User: A proline in a surface loop marks the site where this nanobody is modelled on its target, large ribosomal subunit protein bL25.

Target sequence: MKFEAVVRTDLGKGASRRLRHANQFPAIVYGGEEVPVAIVLDHDSVINQMDKPAFYEVITLVIDGKEVQVKPQDIQRHPYKPKVNHMDFKRV

Starting nanobody: EVQLVESGGGLVQPGGSLRLSCAASRFQLSILYIYWVRQAPGKGLEWVSEIDFDDDDTKYPDSVKGRFTISRDNAKNTLYLQMNSLRPEDTAVYYCAAAPSRRVGNLDDLFAYRGQGTLVTVSS

A model of the two together, with the target as the first chain:
């Protein structure tokens, strides 16, 4: 299971809301030997896989063309819409 | 290396005020949830404030609500804790900590990054 991601460059107040309006959401990749990296994911590509057990195992993120093996740790959802607000991924 | 360095601790009288600072290096504070947590002598960790990474939404437990204010200066990559109306039970080592998620449960496992701490003593 593999998802394309880009490094976030729009940070600060309101940035996450702008992403969600564009059918995207912010995420963070952390752990291992490297510094934490804030990324952007396509909402529909991710949510269509989140009902599958394989999503909650080791998955691959392609961040600016580089593959990173990660495990989803926590998912922040909209309280009453079927939308993801934020997700965190720990490097394997 | 990612680093968080706290400063501004000291001895203060009950009812006094103190401002703590936390300088971050090698990552932007605006990409993680940032916390102040404290550990009183012989006690476990207790969170005392949280700031959201993108909309500056803040949260406090009832024990400090109205007395403590968390803030972040993104240009200086520095976190602050303004502590007012201090009480002897606020005596603790204060840490700034960063977490990838807003889970406020198991503090020992939540924080990916934590500083070395700064001591605050509230005593007559």
């Amino acid at each position: 299971m593999k998802f394309e991601a880009v490094v976030r460059t729009d940070l600060g107040k309101g940035a996450s809301r702008r992403l969600r309006h564009a059918n995207q959401f912010p995420a963070i990749v952390y752990g291992g030997e490297e510094v934490p990296v804030a990324i952007v994911l396509d909402h529909d590509s991710v949510i269509n896989q989140m009902d599958k057990p394989a999503f909650y195992e080791v998955i691959t993120l392609v961040i600016d063309g580089k593959e990173v093996q990660v495990k989803p740790q926590d998912i922040q959802r909209h309280p009453y819409k079927p939308k993801v607000n934020h997700m965190d991924f720990k490097r394997v | 290396e990612v680093q968080l360095v706290e400063s501004g601790g000291g001895l203060v009288q009950p009812g006094g005020s103190l401002r703590l600072s936390c300088a971050a290096s090698r990552f932007q504070l605006s990409i993680l949830y940032i916390y102040w947590v404290r550990q009183a002598p012989g006690k476990g960790l207790e969170w005392v404030s949280e700031i959201d990474f993108d909309d500056d939404d803040t949260k406090y437990p009832d024990s400090v609500k109205g007395r403590f204010t968390i803030s972040r200066d993104n240009a200086k990559n520095t976190l602050y804790l303004q502590m007012n109306s201090l009480r002897p039970e606020d005596t603790a080592v204060y840490y700034c900590a960063a977490a990838p998620s807003r889970r406020v449960g198991n503090l020992d496992d939540l924080f990916a990054y934590r500083g070395q701490g700064t001591l605050v003593t509230v005593s007559s």

How do they meet?

Model: That proline is target P36, touched by binder V2, F27, I31 and Y113. The binder's CDR1 loop also covers hydrophobic target residues L11, I28 and A38, and its Y33 hydrogen-bonds to target Q76. CDR2 meets target S16 and H86, while CDR3 meets target Y30, D74 and D88. Numbering is sequential along each chain, not an antibody scheme. All structures and mutation effects here are computed, not measured.

User: Does the F53→R candidate hold the target as well as before?

Model: Yes, about as well, by prediction. In CDR2, F53 rests against target H86. Arginine keeps that contact and adds hydrogen bonds to H86 and target Q76, perhaps offset by the cost of partly burying a charge. The starting design stays.

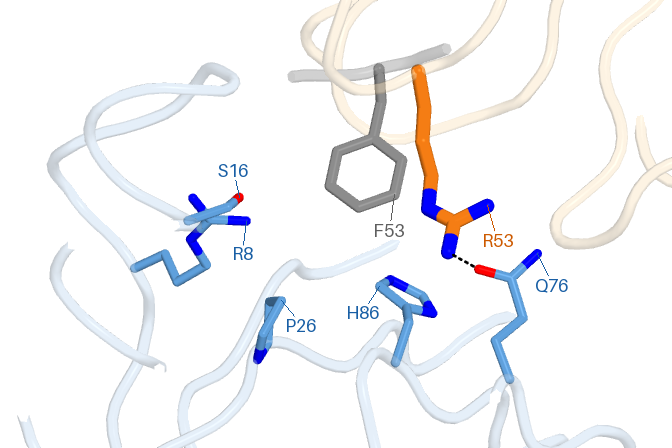
F53→R with target R8, S16, P26, Q76 and H86, showing the old side chain in gray, the new in orange and target residues in blue. The close-ups each come from a single predicted structure, whose polar contacts are dashed; only those that persist from model to model count as bonds in the text.

User: Is binding diminished by L32→F?

Model: No, predicted binding is enhanced. This CDR1 leucine touches only target I28, whereas phenylalanine spans I28 and P36. The broader ring probably covers this hydrophobic patch more fully. This becomes the best design so far.

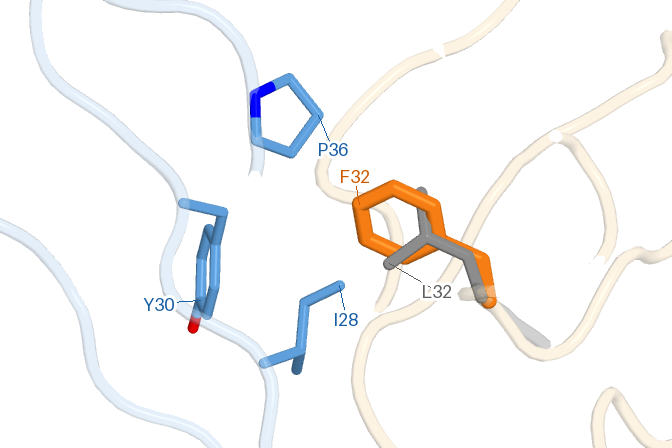
L32→F beside target I28, Y30 and P36.

User: Is S30→I a downgrade from the best design so far?

Model: No, it is a large predicted upgrade. The CDR1 serine only grazes target L11, while isoleucine lies against L11 and G12. Binder D54 also gains a salt bridge to target R8, plus packing and a backbone hydrogen bond with G12. A nonpolar partner for L11 may help seat both binder loops. The mutation is carried forward with F32.

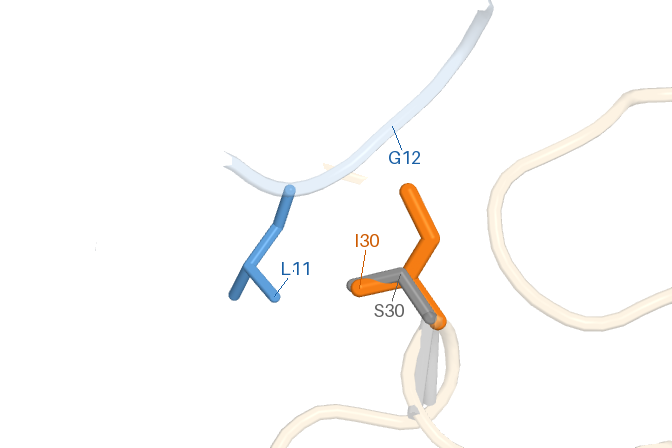
S30→I beside target L11 and G12.

User: With F53→N, would the binder hold on more firmly?

Model: No, far less firmly in the model. The ring now sits against target P26 and H86, but the small, polar asparagine hardly reaches H86. Neighboring binder D54 loses its contacts with target G12 and its bond to the S16 backbone, suggesting that the ring helps position it. F53 stays.

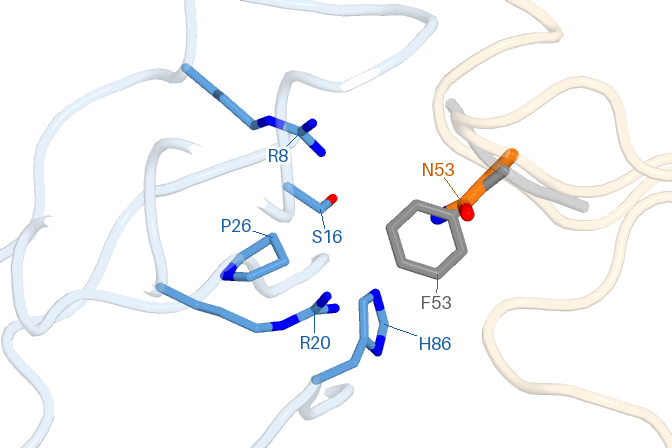
F53→N among target R8, S16, R20, P26 and H86.

User: Predict the consequence of F32→V for target engagement.

Model: Probably much weaker engagement. Valine is hydrophobic but short, losing target P36 and only brushing I28. A new hydrogen bond from binder S101 to target D88 apparently cannot compensate, so F32 is kept.

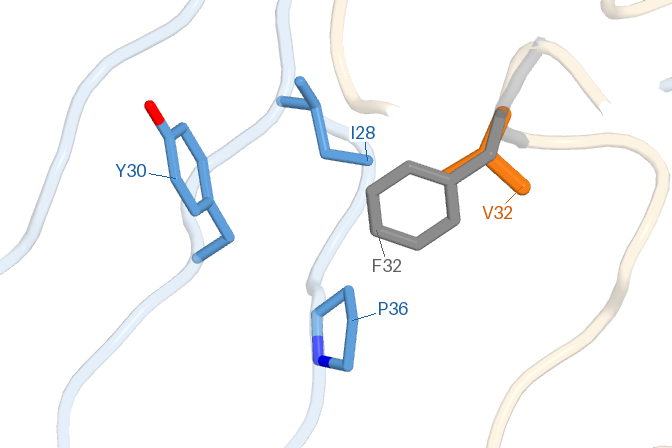
F32→V beside target I28, Y30 and P36.

User: Does the I31→W candidate hold on as well as before?

Model: No, it is predicted to hold less well. This CDR1 isoleucine touches target L11, I28 and A38. Tryptophan keeps those and adds P36 and V37, so the contacts alone do not explain the decline, though its bulk may fit awkwardly. I31 remains.

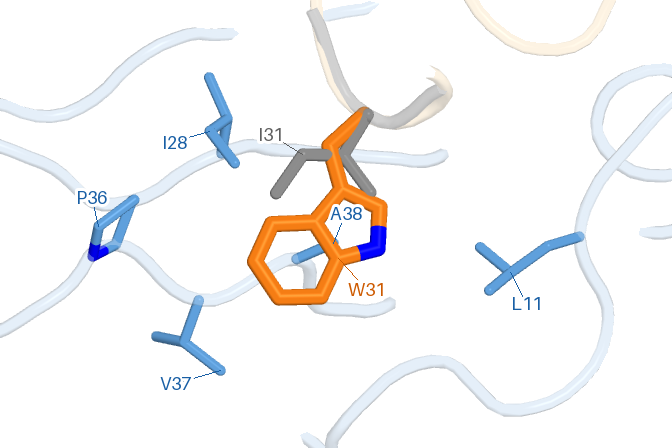
I31→W with target L11, I28, P36, V37 and A38.

User: Is binding diminished in the Q28→I candidate?

Model: Yes, predicted binding is greatly diminished. The CDR1 glutamine has only a glancing contact with target L11, yet with isoleucine the binder cannot be placed reliably. That leaves no trustworthy contacts to explain the result. Q28 stays.

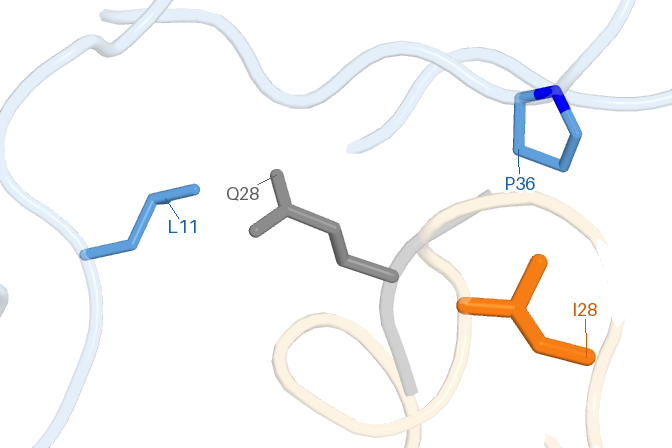
Q28→I near target L11 and P36.

User: Should P100→Y count as a downgrade?

Model: Yes, a large one in the predictions. This CDR3 proline lies against target Y30 and D88, and tyrosine additionally reaches I28 and P36. However, binder V2, F27 and A112 lose their respective contacts with target V35, P36 and Y30. The larger ring may displace them, or the loop may need proline's rigidity. P100 is retained.

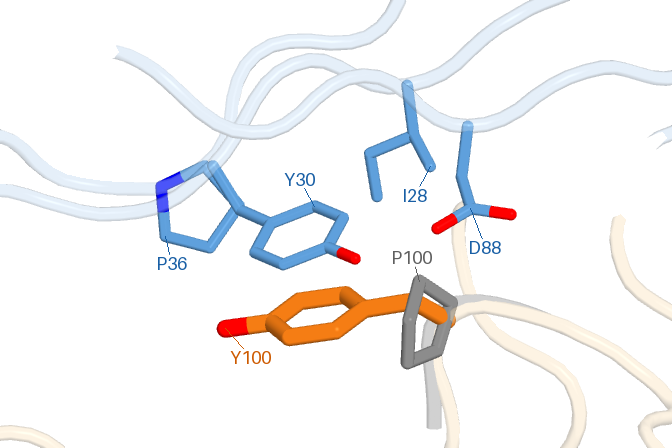
P100→Y with target I28, Y30, P36 and D88.

User: Would A112→M give a firmer hold?

Model: No, the expected hold is less firm. Either side chain at this CDR3 position touches target Y30, but with methionine, binder framework residue V2 loses target V35. The extra length may nudge that edge of the interface apart. A112 stays.

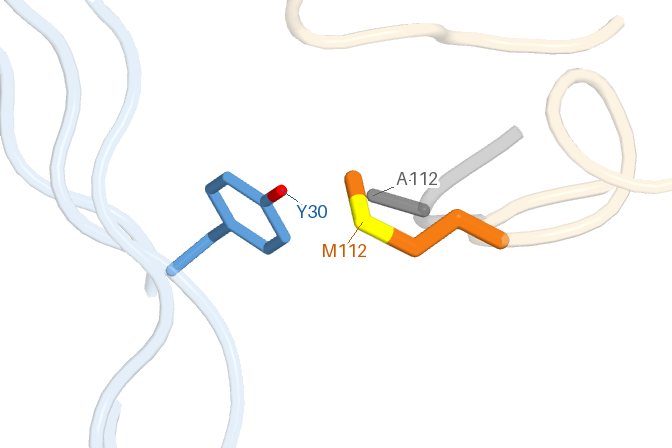
A112→M beside target Y30.

User: What does F53→R do to engagement now that I30 and F32 are present?

Model: It probably makes it much weaker. Arginine again hydrogen-bonds to target Q76 and H86, but lacks the ring's contact with P26. Binder I30 loses target G12, binder Y33 stops packing against Q76, and binder D54 loses its bond to the target S16 backbone, although binder D55 gains target K13. A mutation that is neutral in the starting design seems to disturb this more developed interface, so F53 remains.

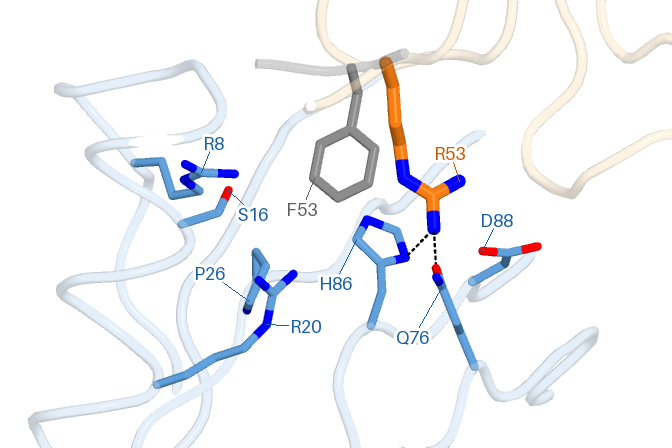
F53→R among target R8, S16, R20, P26, Q76, H86 and D88.

User: Does the S101→A candidate still hold on as well?

Model: Yes, about as well in the model. In the best design so far, this CDR3 serine simply rests against target D74, and alanine does likewise, so the hydroxyl appears dispensable. With no clear gain, S101 stays.

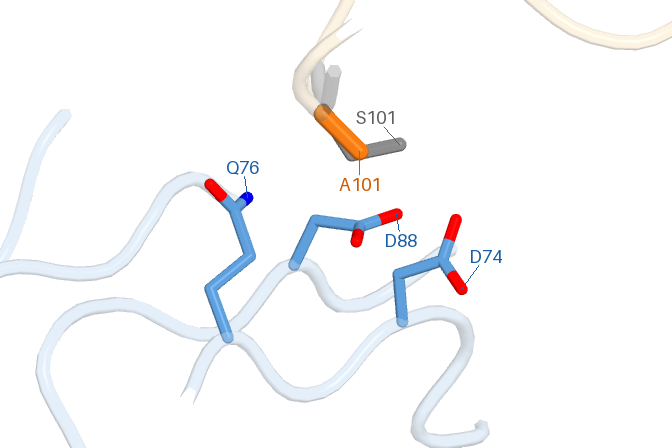
S101→A near target D74, Q76 and D88.

User: Does I30→V diminish binding?

Model: No, computed binding is essentially undiminished. Valine gives up target G12 but keeps L11, suggesting that a branched hydrophobic group against L11 is what matters. The design keeps I30.

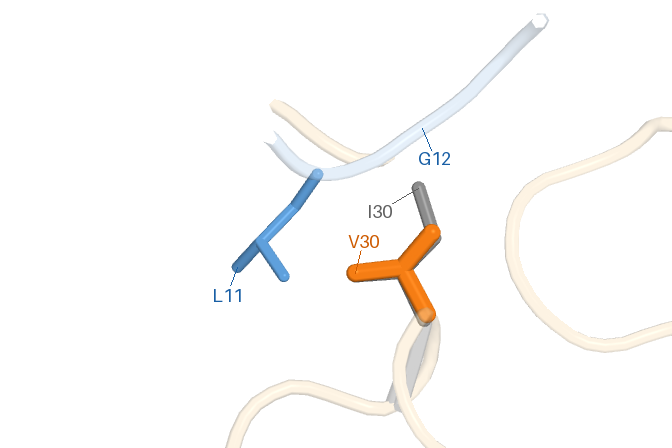
I30→V beside target L11 and G12.

User: Is A112→D a downgrade?

Model: Yes, a predicted downgrade. Alanine sits against target Y30, while aspartate scarcely meets it. A carboxylate prefers water and is probably a poor partner for that aromatic ring. A112 is kept.

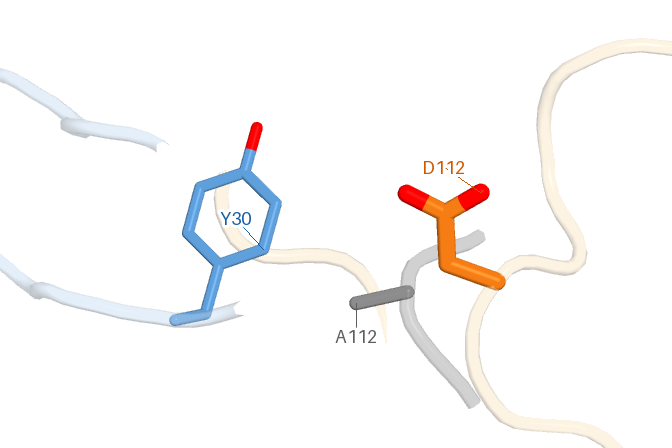
A112→D beside target Y30.

User: With R26→G, would the binder grip more firmly?

Model: No, about as firmly as before, by prediction. This CDR1 arginine leans on target V35, whereas glycine only skims V35 and P36. The side chain seems to contribute little, and the mutation is not carried forward.

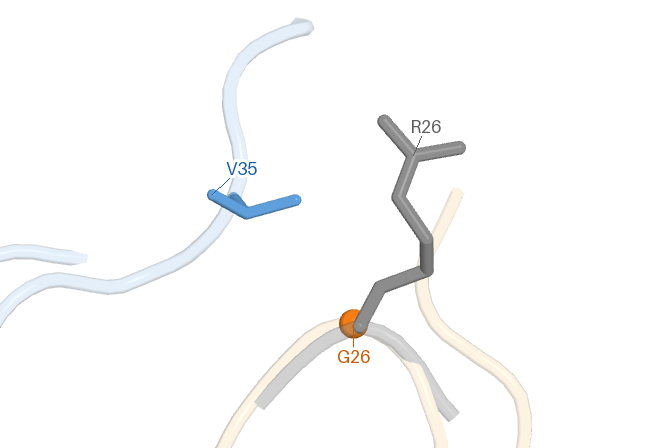
R26→G beside target V35.

User: Predict how I31→M affects engagement.

Model: Probably weaker engagement. Methionine keeps target I28 and A38 and adds P36 and V37, but loses L11. Since tryptophan keeps L11 and also fares worse, isoleucine's compact, branched shape is a likelier explanation than that contact alone. I31 stays.

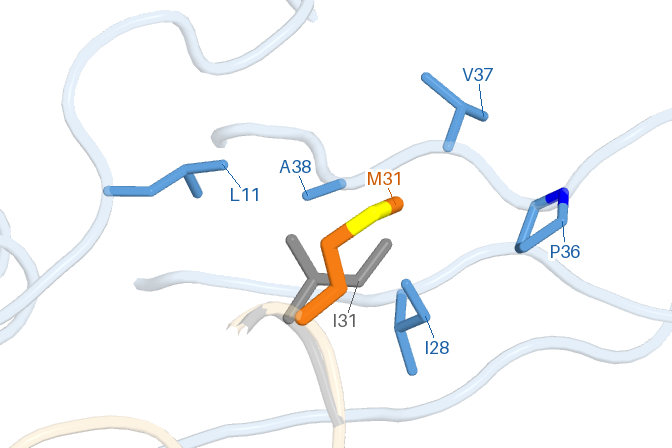
I31→M with target L11, I28, P36, V37 and A38.

User: Does the R103→H candidate hold on as well as before?

Model: Yes, it is expected to hold about as well. The CDR3 arginine touches target D74 without a salt bridge, and histidine makes no consistent target contact, so this position appears peripheral. R103 remains.

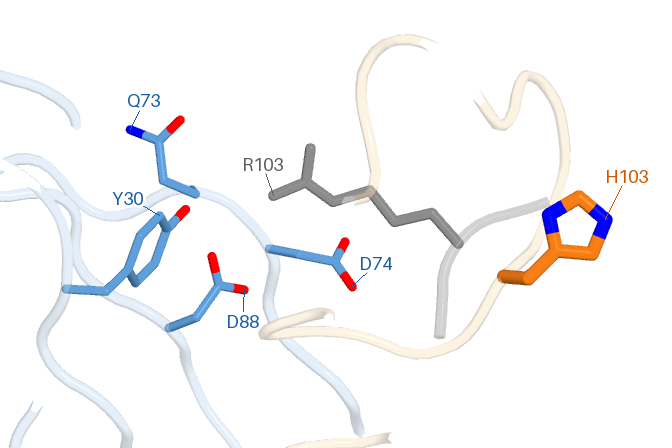
R103→H near target Y30, Q73, D74 and D88.

User: Which design comes out best overall?

Model: The one carrying L32→F and S30→I. It is predicted to be far better than the start, and its interface is modelled with confidence.

Final sequence: EVQLVESGGGLVQPGGSLRLSCAASRFQLIIFYIYWVRQAPGKGLEWVSEIDFDDDDTKYPDSVKGRFTISRDNAKNTLYLQMNSLRPEDTAVYYCAAAPSRRVGNLDDLFAYRGQGTLVTVSS

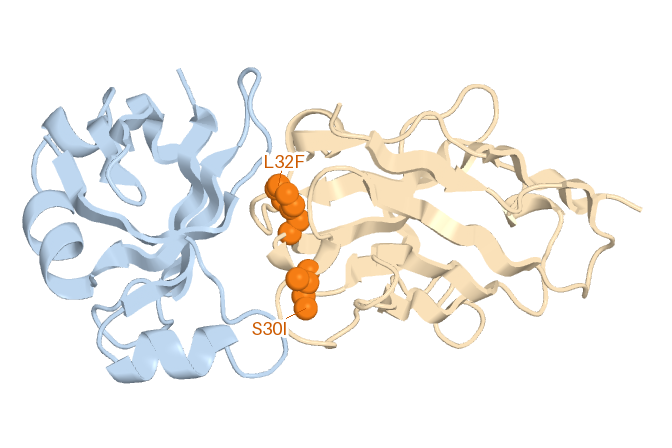
The whole final complex, with the target pale blue, the binder pale orange and the side chains from S30→I and L32→F as orange spheres.

User: What does this target want from a binder?

Model: The predictions favor a hydrophobic CDR1 fitted to target L11, I28, P36 and A38, with isoleucine or valine at binder position 30, isoleucine at 31 and phenylalanine at 32. In that setting they favor binder F53 against target P26 and H86. Binder D54 pairs with target R8 and the nearby loop backbone, and binder Y33 bonds to target Q76, though no candidate tests either directly. Against target Y30, they favor the compact binder residues P100 and A112. Binder positions 26, 101 and 103 tolerate the mutations tried.

In the binder, the predictions argue against shrinking 32, placing longer or bulkier side chains at 31, 100 or 112, putting an acid at 112, or swapping Q28 for isoleucine. Once I30 and F32 are present, they also disfavor polar replacements for F53, even one that adds hydrogen bonds.